# Fitting a nanobody to a thiamine pyrophosphate enzyme

The surface this nanobody covers combines β-strands, a neighbouring helix and their adjoining loops, with hydrophobic side chains lying among charged ones. It belongs to the target, a thiamine pyrophosphate enzyme TPP-binding domain-containing protein from Bacillaceae.

Target sequence: MMSRMDALKVLYTYTENIPVISSCGNTSREWASLGRRDNHLYMVDTMGLTPSVAIGVSLAIEDSGFKKCIGIEGDGGVLMNPNSLASASYLQPEKWLLIVFDNGCFGSTGGQTSFASKIDIAGVARGFQLETLAVDNLEDFEKAVVTGLEAEGPFVIHAKINQENHKATFINDDPAVLAYKFSSFIEGEK

Starting nanobody: QVQLQESGGGLVQAGGSLRLSCAASGYSSSTDFVAWYRQAPGKEREFVAAITWRGKLSYADSVKGRFTISRDNAKNTVYLQMNSLKPEDTAVYYCAAWDSSGIGSDLYWGQGTQVTVSS

Every structure and binding outcome here is a computed prediction, with nothing measured. Residues are numbered sequentially along each chain, without an antibody scheme. Each candidate makes one or more replacements in the baseline, the best nanobody so far.

## CDR2 and CDR3 against polar surface

Problem: In the nanobody's CDR2, T52 rests against target E131. What does T52I do?

Solution: Predicted binding is sharply reduced, and no reliable pose emerges. Isoleucine may be too bulky here, or the hydroxyl may be missed.

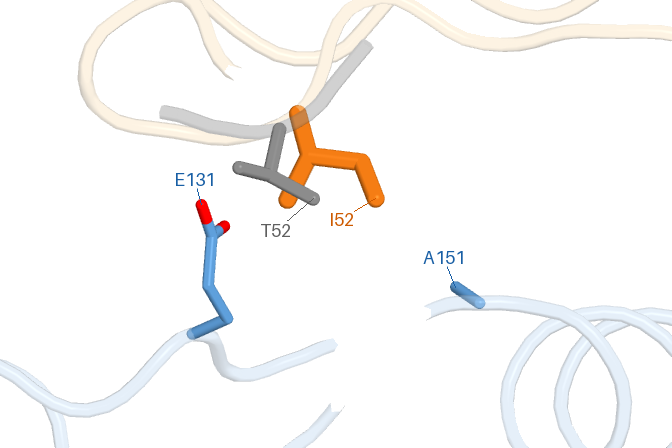
T52I near target E131 and A151, with the old side chain gray, the new one orange and target residues blue. Only one of the repeated predictions is pictured each time, with dashes for its possible hydrogen bonds; the text follows the consensus of the predictions, so the two can differ.

Problem: In CDR3, S105 hydrogen-bonds to target D140 and, through its backbone, to D136. How does S105K fare?

Solution: The replacement reduces predicted binding and leaves the pose uncertain. Although its charge complements the aspartates, lysine may be too long to fit.

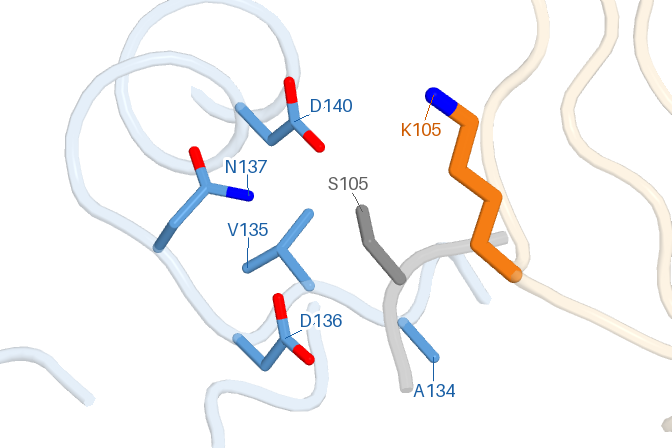
S105K laid onto the baseline pose, near target D136 and D140.

Problem: S58 in CDR2 touches target A151 and hydrogen-bonds to the backbone of E152. What follows from S58D?

Solution: Predicted binding is greatly reduced, with no dependable placement. Target E150 and E152 plausibly repel the added carboxylate.

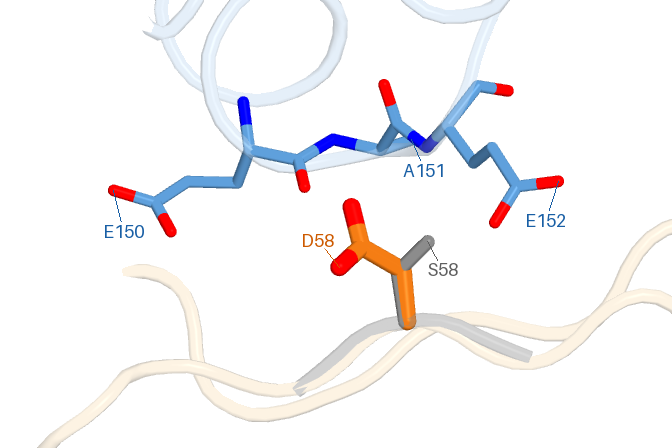
S58D laid onto the baseline pose, beside target E150, A151 and E152.

Problem: S58R gives the same position, beside target A151 and E152, a positive charge. What happens?

Solution: Again predicted binding is greatly reduced and the pose is unresolved. Since both charges fare poorly, serine's small size probably matters.

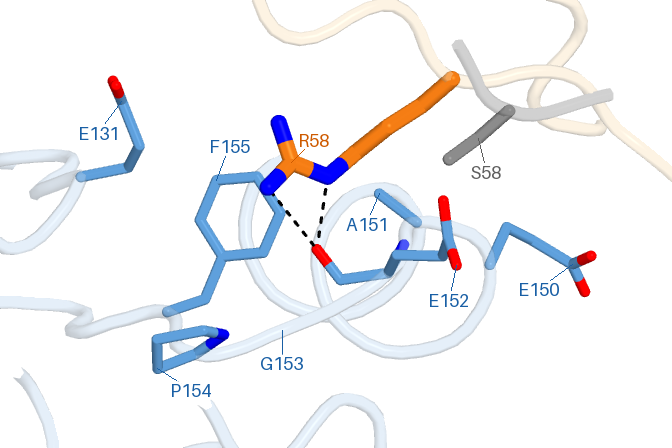
S58R near target E150, A151 and E152.

## CDR1 and CDR2 along the strands

Problem: F33 in CDR1 meets target L133, T147 and F155. In CDR2, W53 lies against target Q129 and E131, while K56 forms a salt bridge with E152. How does F33N/W53N/K56L compare?

Solution: This candidate has much reduced predicted binding and no trustworthy pose. Two aromatic rings and a charge disappear together, so their effects cannot be separated.

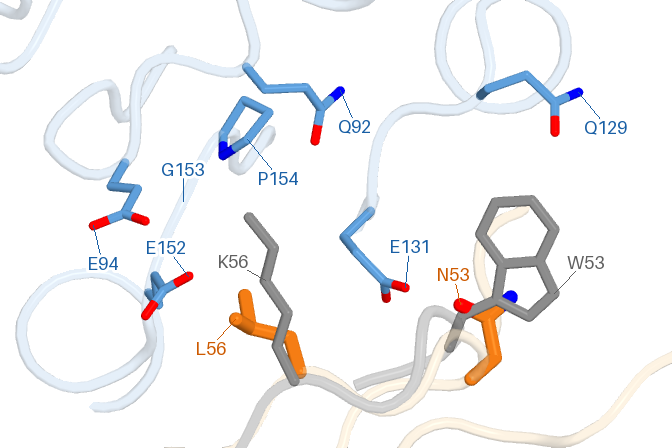
K56L and W53N laid onto the baseline pose, near target Q129, E131 and E152.

Problem: F33I alone exchanges the ring on target L133, T147 and F155 for a branched chain. What is the effect?

Solution: Predicted binding is greatly improved, and this becomes the baseline. I33 retains L133 and F155. The nanobody's Y37 gains packing against target K143 and V146, and its W98 against K143, while its F47 and W53 leave target T147 and Q129, respectively. A smaller hydrophobic residue may let the nanobody settle against the helix.

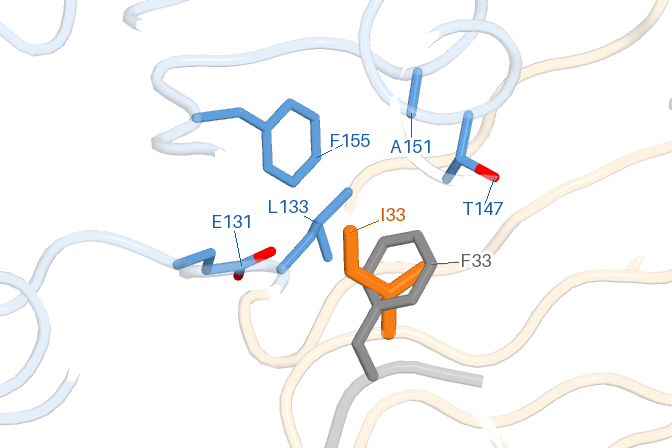
F33I among target L133, T147 and F155.

Problem: I33 touches target L133 and F155, the backbones of CDR2's W53 and R54 hydrogen-bond to target E131, and R54 also bonds to Q92. What does I33N/W53S/R54K bring?

Solution: Predicted binding is strongly reduced, and the placement is unreliable. Polar asparagine may suit the hydrophobic patch poorly, though neither candidate containing it isolates that replacement.

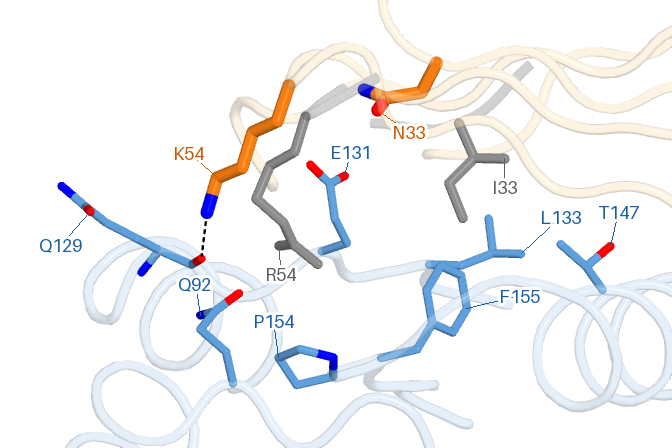
R54K and I33N near target Q92, E131, L133 and F155.

## Across the three loops

Problem: I103 in CDR3 makes no lasting contact with the target. How does I103R fare?

Solution: It improves predicted binding and is carried forward. Arginine makes no lasting contact either, so contacts do not explain the gain.

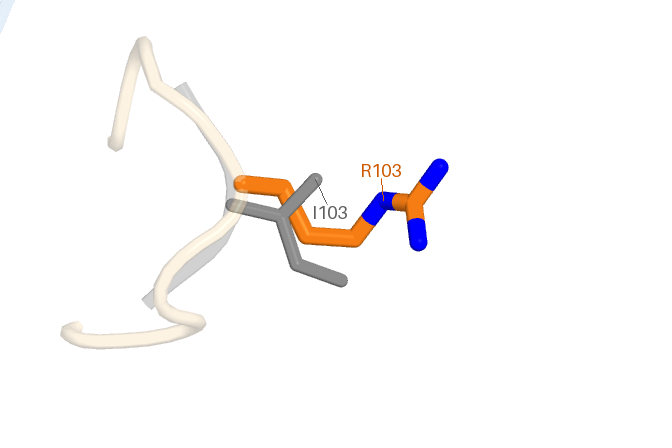
I103R, with no target residue close enough to draw.

Problem: In this baseline, CDR2's K56 leans on target E152. What does K56H do?

Solution: Predicted binding is severely reduced. Histidine still touches E152, and the nanobody's I33 and T52 gain contact with target L133 and E131. Packing does not explain the loss, but mostly neutral histidine may lack lysine's attraction to this acidic loop.

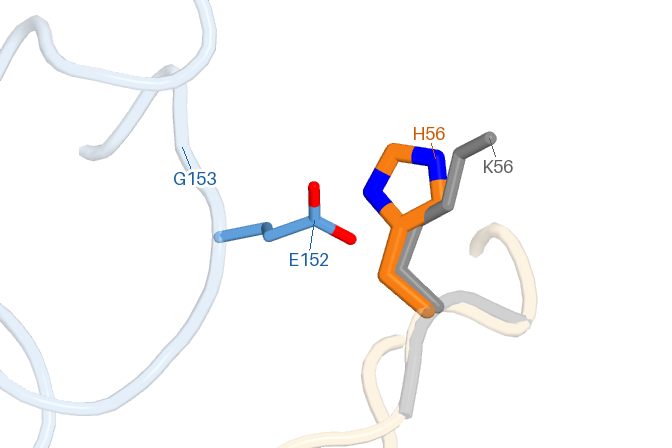
K56H beside target E152 and G153.

Problem: CDR1's D32 forms a salt bridge with target R126 but sits near the like-charged E131. In CDR2, T52 grazes target E131, E152 and F155, and Y59 skims E150. What about D32Q/T52V/Y59A?

Solution: Together they reduce predicted binding. Q32 holds no stable contact, V52 meets target F155, A59 remains marginal, and I33 gains target L133. The lost salt bridge is one possible cause.

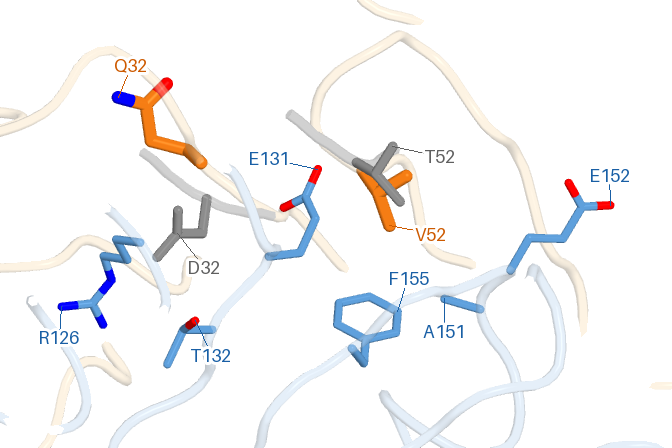
T52V and D32Q near target R126, E131 and F155.

Problem: CDR3's W98 covers target L133, V135 and A144, whereas T52 only brushes the target and R103 has no regular partner. How does T52V/W98K/R103K compare?

Solution: Predicted binding is heavily reduced, without a credible pose. A charge on hydrophobic surface is a likely cost, although the other replacements may contribute.

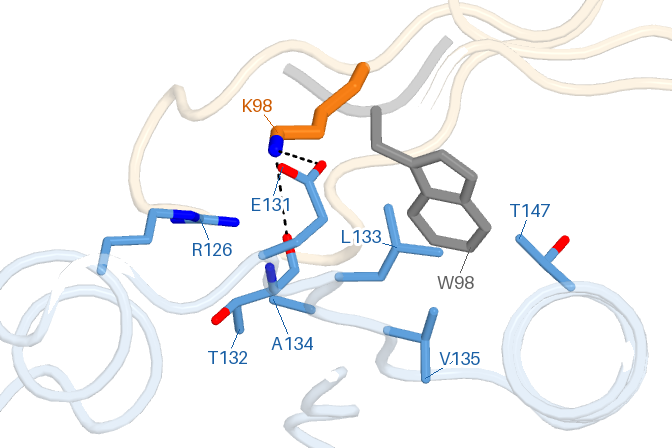
W98K near target L133, V135 and T147.

Problem: W98Q changes only the residue over target L133, V135 and A144, and adds no charge. What results?

Solution: Here too predicted binding is greatly reduced and the pose uncertain. This patch seems to need tryptophan's broad, largely nonpolar face, which neither glutamine nor lysine supplies.

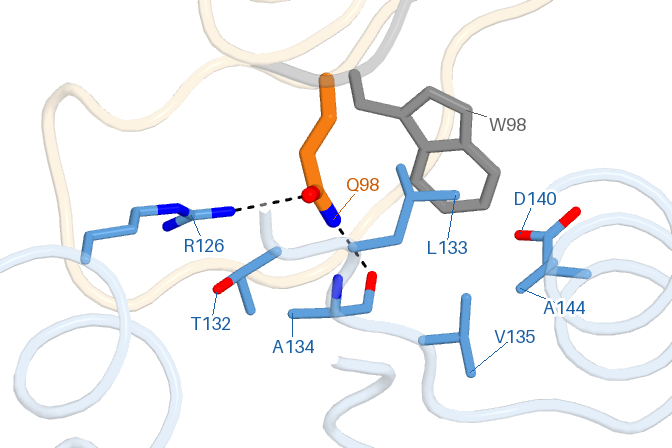
W98Q near target L133, V135 and A144.

Problem: I33 now touches target F155, W53 lies on Q129 and E131, and CDR3's G104 scarcely reaches target A134, V135 and D136. What does I33V/W53M/G104Y do?

Solution: Predicted binding is improved, making this the baseline. Y104 lies along target A134, V135, D136 and K160, V33 meets E131, T147 and F155, and M53 keeps the backbone bond to E131. Framework Y37 shifts from target K143 and V146 to E150. Tyrosine's added coverage plausibly helps, but no replacement can be credited separately.

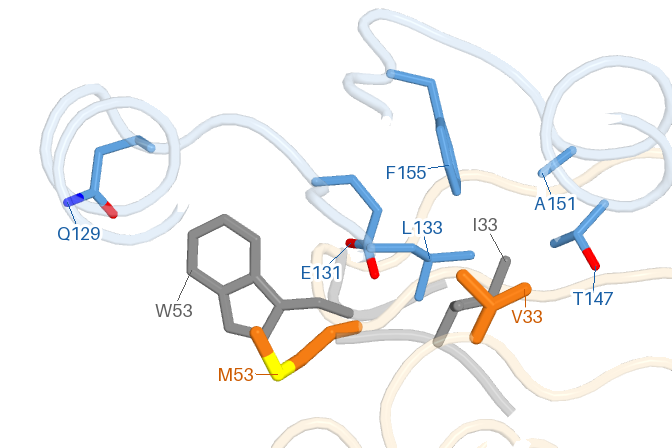
I33V and W53M near target E131, T147 and F155.

## Around the target's E131

Problem: CDR1's D32 sits close to target E131, acid beside acid. How does D32H fare?

Solution: Predicted binding is essentially unchanged, so the baseline stays. H32 finds no lasting partner, and V33 loses target T147. Any relief from repulsion may be small or offset.

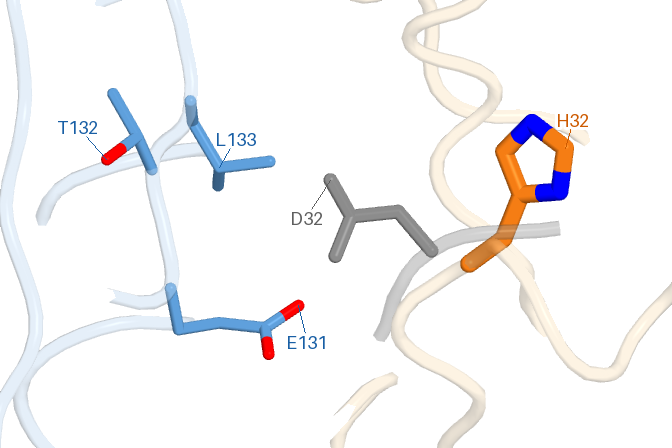
D32H near target E131, T132 and L133.

Problem: CDR2's R54 touches target Q129 and L130, hydrogen-bonding to Q129 and, through its own backbone, to E131. What follows from R54K alone?

Solution: It leaves predicted binding about the same and is not kept. Lysine loses L130 and the bond to Q129's backbone but preserves the other contacts, which apparently suffice.

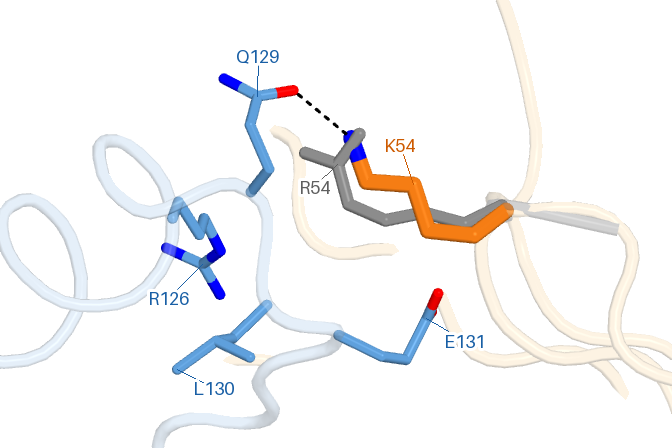
R54K beside target Q129, L130 and E131.

Problem: D32E lengthens the CDR1 acid next to target E131. What is the effect?

Solution: Predicted binding is practically unchanged, and D32 stays. E32 forms a salt bridge with target R126, bonds to T132's backbone and touches L133, yet remains near E131. Repulsion and the cost of ordering a longer chain may cancel these gains.

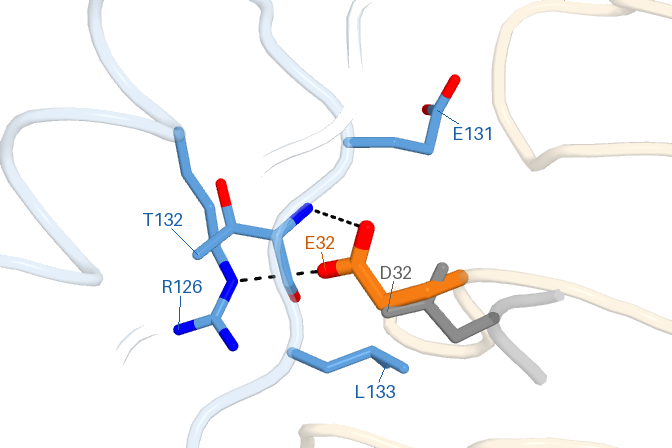
D32E near target R126, E131 and T132.

Problem: CDR2's M53 hydrogen-bonds to target E131 through its backbone. What does M53H do?

Solution: With predicted binding virtually unchanged, the baseline holds. Histidine makes the same backbone bond, which probably depends little on the side chain.

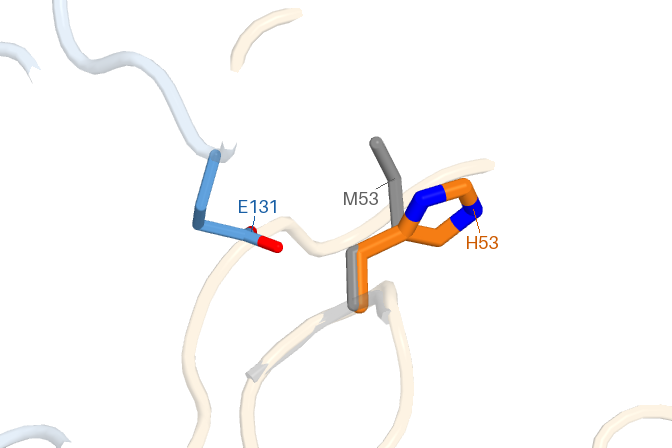
M53H beside target E131.

## The whole interface

The best design carries F33V/W53M/I103R/G104Y, and its predicted binding is greatly improved over the start, with a confidently modelled interface.

Final nanobody: QVQLQESGGGLVQAGGSLRLSCAASGYSSSTDVVAWYRQAPGKEREFVAAITMRGKLSYADSVKGRFTISRDNAKNTVYLQMNSLKPEDTAVYYCAAWDSSGRYSDLYWGQGTQVTVSS

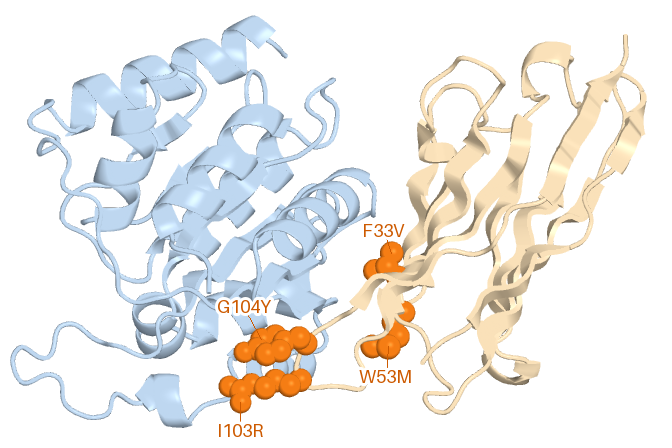
The final complex, with the target pale blue, the nanobody pale orange and side chains that differ from the start as orange spheres.

The predictions favor a hydrophobic centre, with nanobody W98 over target L133 and A144, and isoleucine or valine at position 33 against target F155. In the best design, Y104 extends coverage along the target's V135 strand, while framework Y37 and F47 meet target E150. Arginine is preferred to isoleucine at 103, for no evident contact reason.

In CDR2, the predictions favor small hydroxyl residues at 52 and 58, and lysine at 56 beside target E152. There is more freedom at nanobody positions 32 (aspartate, glutamate or histidine), 53 (methionine or histidine) and 54 (arginine or lysine). They argue against isoleucine at 52, histidine at 56, either charge at 58, lysine at 105 and flexible polar residues at 98, and less certainly against asparagine at 33.